# Recognizing a DUF7674 family protein with a minibinder

This site on a DUF7674 family protein from Cellulomonas chengniuliangii poses a problem of mixed chemistry. Greasy side chains such as leucine and methionine lie among many acidic groups, with an arginine and a histidine close by. A partner must cover the nonpolar surface while compensating any polar group it strips of water.

Target sequence: MLVESLAQKWTKLDPILQDNLAETDGEPLPHLILSDMVRWMEAHFGTDLKMCVEVWDWLGEQYLRGDDSVKNLIAVSGIEMLPDPDEPGGAELRAILPRYLLELDPWR

Starting binder, 85 residues: MRRLLQRLIAAAPFVKNPGRFFRRVKALANQYEYQILLAKDAGSPRLPDLLGEYRELAELARSMPGEEFEDLYRRMAAFLAAVES

Computed backbone of the complex, before any changes:
């Protein structure tokens, strides 16, 4: 599962997975988990920019290789959950997106 | 998902940060849509309950002020029309 791979590859994202699992009695809800991971990146891009670049590069690769459900997950609960360009983090996170993901941005 | 839906409905009159609330509602809508499509493909007996909960979320979105919530409601109505056709 995409969100479990994210938490394994970047352990700073694991608390987000675990908090969501605790709230849902162990049922992983990937659209909620990924949107919360985007919110984490909104809060931490200033201190963890390299990690945020790595995460979005990897998500770009999963988008290209993934089935329709993976593509939809990344589009609607990843890219569409970015802060608006005029909000803190909005422009900064857009600046580090791979081009395949930037094409999904409703603000492009 | 049912518990989060109930919490969002209860929180709606007291929202201080509309942008964060909107994103939470949208994320839950995205999750319901995924579950509904899986349930429909599988012939799951959960499908009617998922649709009912999704309608409750759509009613929440309809009740909220702002263009973002109006657009979300229209998307949700279109999704329901597509699934039920």
């Amino acid at each position: 599962m995409l969100v479990e791979s994210l938490a394994q590859k970047w352990t700073k994202l694991d608390p987000i997975l675990q908090d969501n699992l605790a709230e849902t009695d162990g049922e992983p809800l990937p659209h909620l988990i990924l949107s919360d991971m985007v919110r984490w990146m909104e809060a931490h891009f200033g201190t963890d920019l390299k990690m945020c670049v790595e995460v979005w590069d990897w998500l770009g690769e999963q988008y290209l290789r993934g089935d329709d459900s993976v593509k939809n997950l990344i589009a609607v609960s990843g890219i569409e959950m970015l802060p608006d360009p005029d909000e803190p983090g909005g422009a900064e996170l857009r600046a580090i997106l791979p081009r395949y993901l930037l094409e999904l941005d409703p603000w492009r | 998902m049912r518990r989060l839906l109930q919490r969002l409905i209860a929180a709606a009159p007291f929202v201080k940060n509309p942008g964060r609330f909107f994103r939470r509602v949208k994320a839950l809508a995205n999750q319901y849509e995924y579950q509904i499509l899986l349930a429909k493909d599988a012939g799951s007996p959960r499908l009617p309950d998922l649709l009912g909960e999704y309608r409750e979320l759509a009613e929440l979105a309809r009740s909220m002020p702002g263009e973002e919530f109006e657009d979300l409601y229209r998307r949700m109505a279109a999704f329901l029309a597509a699934v039920e056709s």

All structures and binding outcomes here are computer predictions, not measurements. Each variant is built on the best design so far, called the reference, and compared with it.

## The periphery

R46Y is predicted to make a much worse binder. Position 46 lies in the binder's third helix, and neither arginine nor tyrosine keeps a steady hold on the target there. The contacts do not explain the loss.

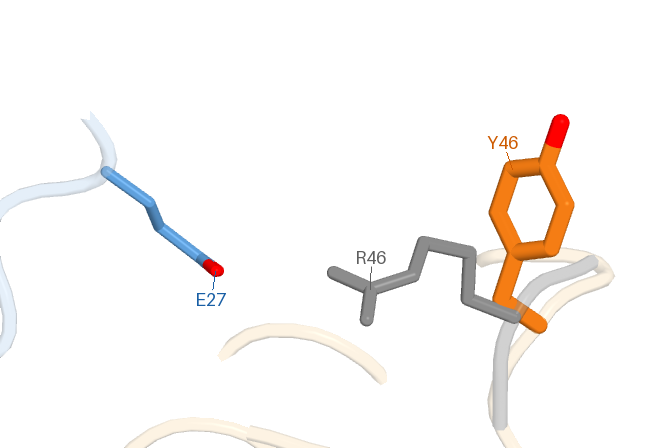
R46Y near target Glu27, with the old side chain in gray, the new one in orange and target residues in blue. Only one of the repeated predictions is pictured each time, with dashes for its possible hydrogen bonds; the text follows the consensus of the predictions, so the two can differ.

The predicted affinity of the Q35R variant, set against the reference, comes out behind. Gln35, in the binder's second helix, only grazes target Glu27 and Leu29, whereas arginine forms a salt bridge to Glu27. Meanwhile binder Arg23 replaces Arg20 as a like-charged neighbor of target Arg39. An exposed ion pair may gain too little over hydration to pay for that rearrangement.

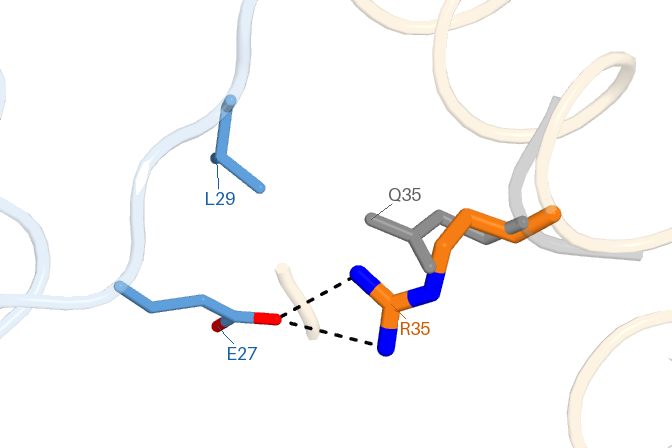
Q35R with target Glu27 and Leu29.

## The face around target His31 and Leu32

By the model's reckoning, the R24V variant is a far weaker binder than the reference. Arg24, in the second helix, pairs with target Glu23 and Asp36, though it also sits near the positive Arg39. Short, uncharged valine makes no lasting contact. The salt bridges are evidently worth more than the repulsion costs.

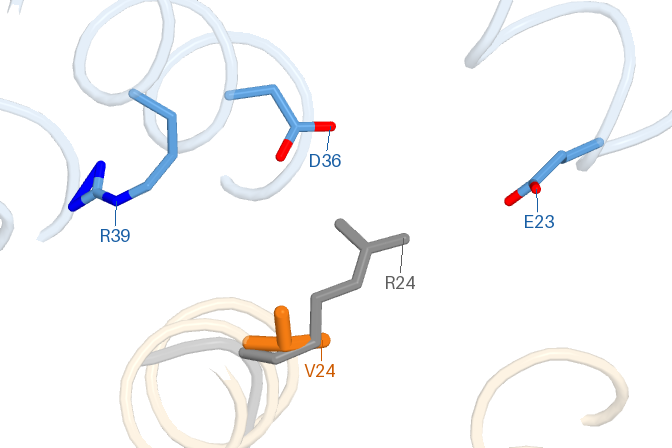
R24V with target Glu23, Asp36 and Arg39.

With the reference as the baseline, Q31F with E68D sharply lowers predicted affinity. Binder Gln31, in the second helix, rests against target Leu29 and His31 and hydrogen-bonds to the His31 backbone. Glu68, in the fourth helix, has no steady partner. The variant cannot be placed on the target with confidence. Phenylalanine's inability to make that bond is a plausible cause, although the mutations are not separated.

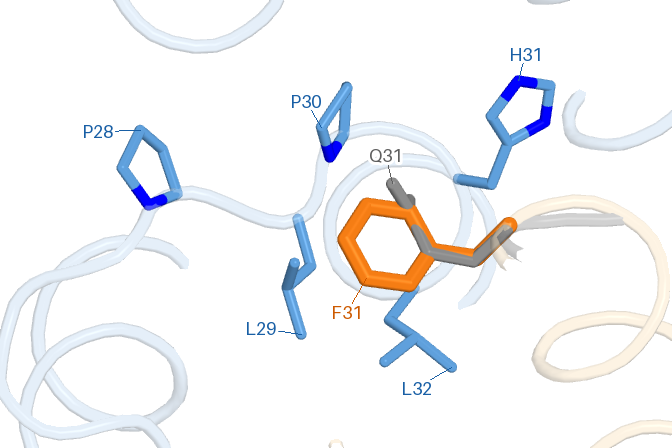
Q31F laid onto the reference pose, with target Pro28 through Leu32.

A27G with Y34W probably gives a much worse binder, according to the model. Both lie in the second helix. Ala27 sits against target Leu32, which glycine merely brushes, and Trp34 lies against target Asp68, Ser69 and Asn72 where Tyr34 meets His31. Binder Leu4 and Arg24 pick up contacts, to no net benefit. A lost methyl group, a more flexible helix or the displaced ring could each contribute.

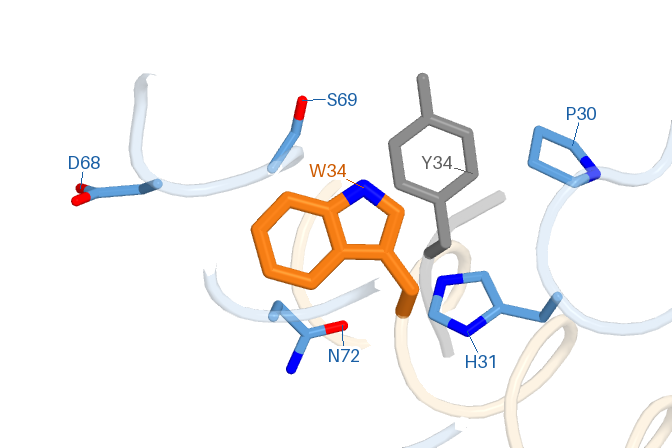
Y34W with target Pro30, His31, Asp68, Ser69 and Asn72.

For R7E with L28D, computed affinity falls far behind the reference, and no reliable pose emerges. In the reference, Arg7 of the first helix pairs with target Glu23, and Leu28 of the second covers target Leu32. Either mutation could be damaging, since one would put acid against acid and the other a charge against hydrocarbon.

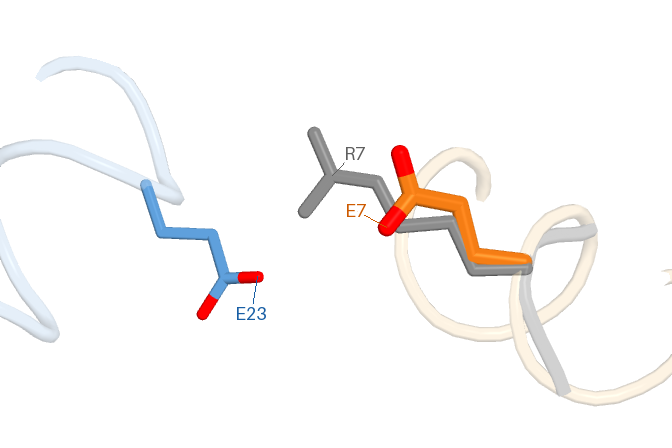
R7E laid onto the reference pose, with target Glu23.

The model rates the A27Y variant a far weaker binder than the reference. Binder Ala27 fits against target Leu32, but with tyrosine the complex has no dependable arrangement. This single mutation suggests that the space is too tight for an aromatic ring.

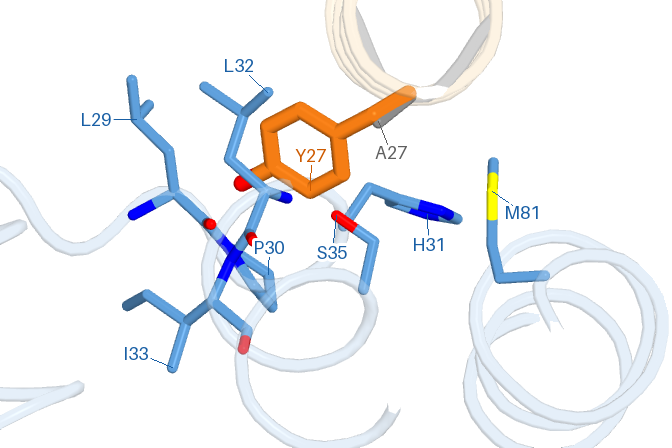
A27Y laid onto the reference pose, with target residues including His31, Leu32, Ser35 and Met81.

## Polar contacts along the first and second helices

Relative to the reference, R23N with N30A greatly reduces expected affinity. In the second helix, Arg23 leans on target Met81 and pairs with Glu87. Asn30 nestles against target His31 and Val76, hydrogen-bonding to Ser77 and the Val76 backbone. The variant's placement is uncertain. Alanine cannot supply Asn30's side-chain bonds, but the shortening at position 23 may also matter.

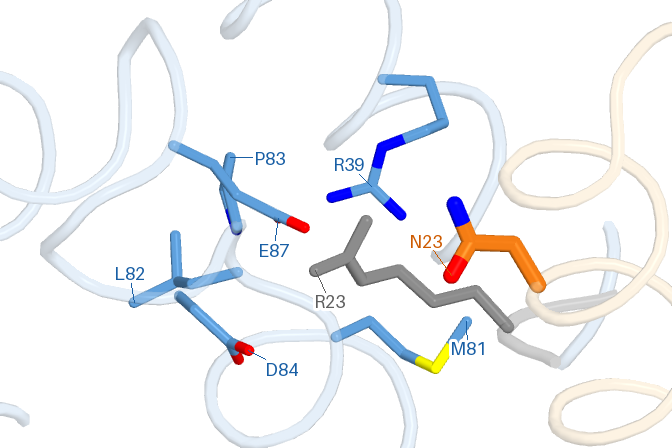
R23N with target Arg39, Met81 through Asp84, and Glu87.

R23Q with R46A is, by prediction, probably a better binder, and it becomes the reference. Binder Gln23 gives up arginine's contacts with target Met81 and Glu87, instead hydrogen-bonding to Ser35 and Asp36 and lying against Arg39. Binder Lys26 gains a bond to the target's Glu80 backbone, and Arg24 no longer crowds Arg39. Position 46 still has no steady contact. A neutral amide plausibly suits these mixed charges, though neither mutation can be credited alone.

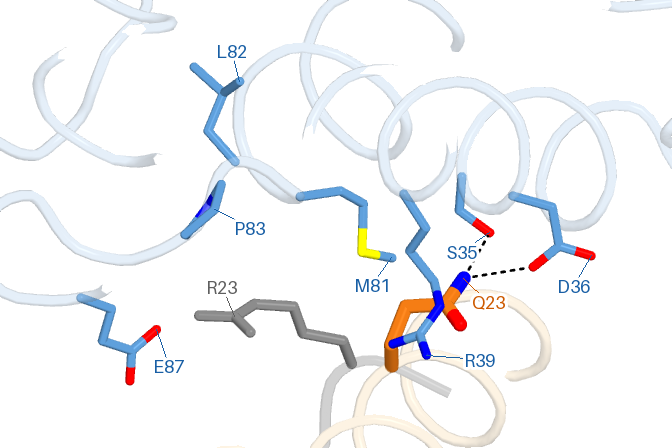
R23Q with target residues including Ser35, Asp36, Arg39, Met81 and Glu87.

Set against this new reference, the R7H variant comes out behind in predicted affinity. Binder Arg7 engages both the carboxylate and the backbone of target Glu23, while histidine holds neither. It is probably too short, and too seldom charged, to substitute.

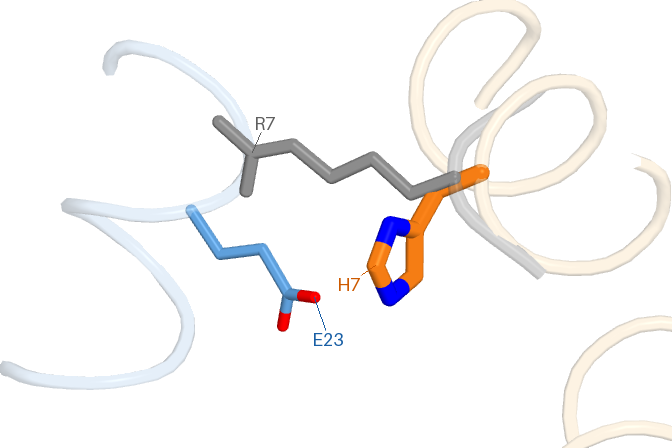
R7H with target Glu23.

In the model's estimate, the Q23E variant is a weaker binder than the reference. Binder Glu23 stays against target Arg39 and forms a salt bridge with it, but the hydrogen bonds to Ser35 and Asp36 go, as does binder Lys26's bond to the Glu80 backbone. A carboxylate lacks the amide's donor hydrogens and may be repelled by Asp36.

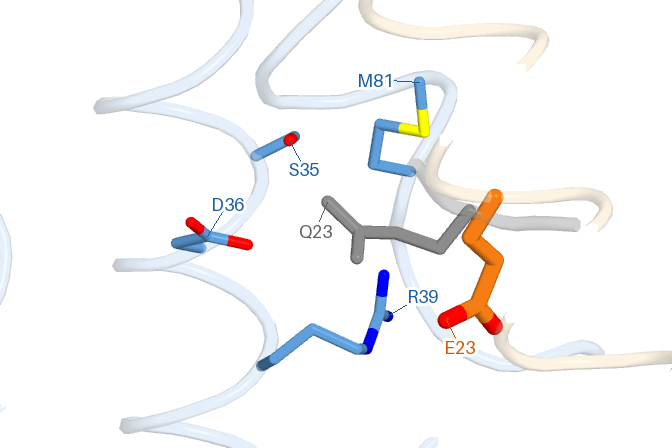
Q23E with target Ser35, Asp36, Arg39 and Met81.

## The target backbone at His31 and its flanking acids

Taking the reference as the baseline, Q31E raises predicted affinity and is carried forward. Binder Glu31 keeps glutamine's contacts with target Leu29 and His31, and adds packing and a backbone hydrogen bond at Leu32. Backbone NH groups near the start of a helix welcome a carboxylate, which probably explains the gain. Binder Tyr34 also settles against target Pro30 and His31, and Lys26 pairs with Glu80. Binder Gln23 releases Ser35 and Asp36, and Met1 loses a backbone bond to target Glu27.

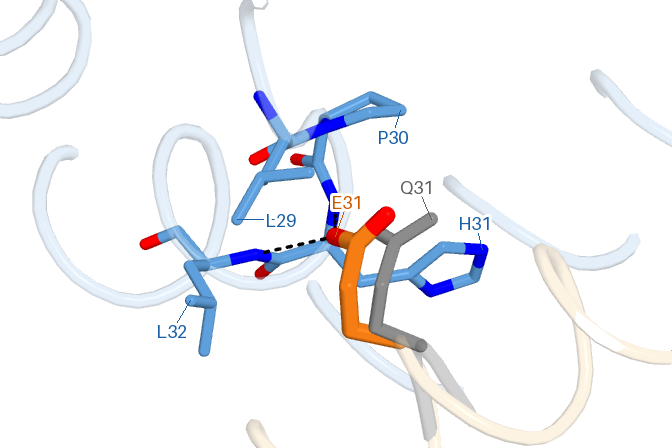
Q31E with target Leu29, Pro30, His31 and Leu32.

N30W with E31Y is forecast to make a much worse binder, with no trustworthy pose. Binder Asn30 and Glu31 bond to the target at Val76 and Ser77, and at His31 and Leu32, respectively. Bulky rings probably cannot reproduce that geometry, but the blame cannot be divided between them.

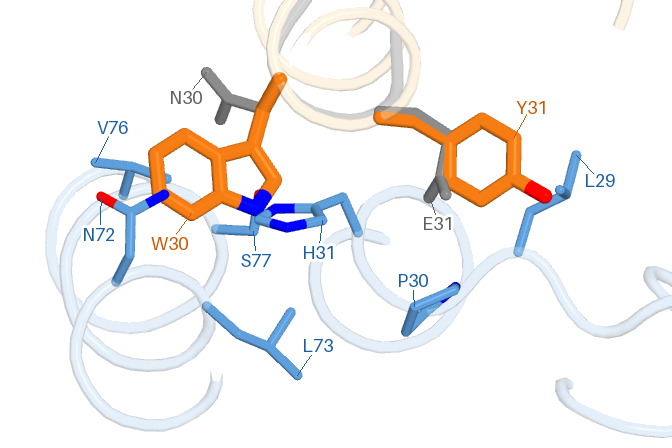
N30W and E31Y laid onto the reference pose, with target residues including Leu29, His31, Val76 and Ser77.

The modelled affinity of R7H with K26R trails that of the reference. Binder His7 again loses the salt bridge to target Glu23. In the second helix, Arg26 stays against target Met81 but trades lysine's salt bridge with Glu80 for a bond to its backbone. Binder Arg20 and Arg24 gain pairings with target Glu87 and Asp36. Since R7H is unfavorable alone, the effect of K26R remains unclear.

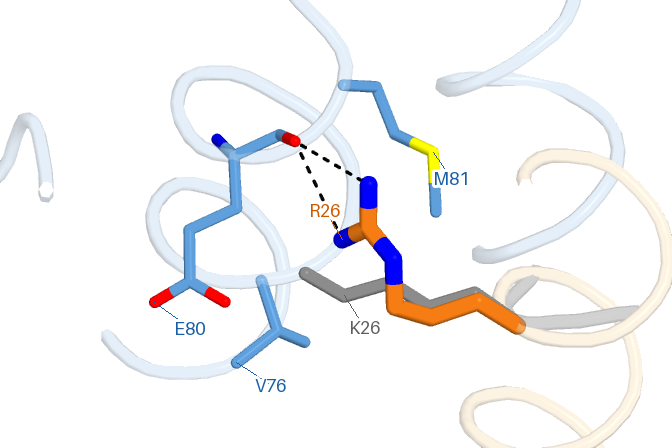
K26R with target Val76, Glu80 and Met81.

As the model sees it, R7K with E31R binds far more weakly than the reference, and its position on the target is unresolved. Lysine keeps the charge with which binder Arg7 meets target Glu23, though with less reach. Arginine at 31 would offer donors to a backbone that seems to want acceptors, making it the likelier, but unproven, cause.

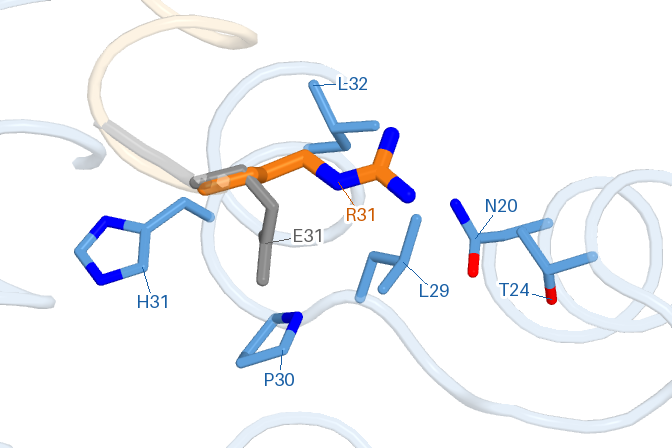
E31R laid onto the reference pose, with target Asn20, Thr24 and Leu29 through Leu32.

## The loop around target Asp84

From the reference baseline, G19R with L28F raises predicted affinity, and both mutations are kept. Gly19, in the second helix, has no steady contact, while arginine lies along target Asp84 and forms a salt bridge with it. Phe28 covers target Leu32, as leucine does. Binder Arg20 gains contacts with target Pro83 and Glu87, Gln23 bonds to the Met81 backbone, and binder Glu68 no longer crowds Asp84. Better charge matching, a firmer helix or the larger ring could account for the gain.

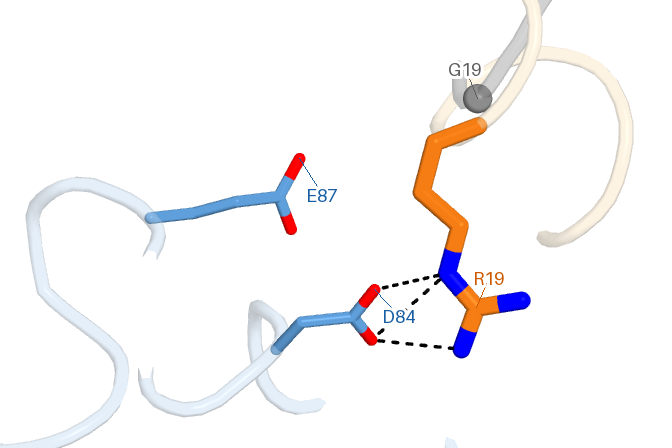
G19R with target Asp84 and Glu87.

## What the site asks of a binder

The best design carries G19R, R23Q, L28F, Q31E and R46A. It is predicted to bind far better than the starting design, with a confidently modelled interface.

Final sequence: MRRLLQRLIAAAPFVKNPRRFFQRVKAFANEYEYQILLAKDAGSPALPDLLGEYRELAELARSMPGEEFEDLYRRMAAFLAAVES

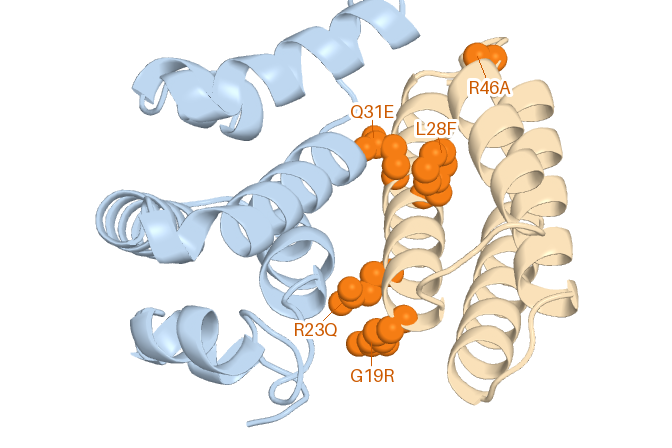
The final complex, with the target in pale blue, the binder in pale orange and side chains that differ from the start as orange spheres.

The predictions favor an interface carried by the binder's second helix. At its center are a small Ala27 against target Met81, a nonpolar residue at 28 over Leu32, and Tyr34 against Pro30 and His31. Binder Asn30 bonds to target Val76 and Ser77, and Glu31 accepts bonds from the His31 and Leu32 backbone. At 23, neutral glutamine is favored over glutamate, and it ends up bonding to the target backbone at Met81 and Leu82.

Around this center, the predictions favor long cationic side chains facing target acids: Arg7 at Glu23, Arg19 at Asp84, Arg20 at Glu42 and Glu87, Arg24 at Asp36, and Lys26 at Glu80. They disfavor a bulky ring at 27, histidine at 7, valine at 24 and tyrosine at 46. On the weaker evidence of paired mutations, they also disfavor rings at 30 or 31, arginine at 31 and an acid at 7 or 28. A new salt bridge is no guarantee of a predicted gain, as Q35R and Q23E show.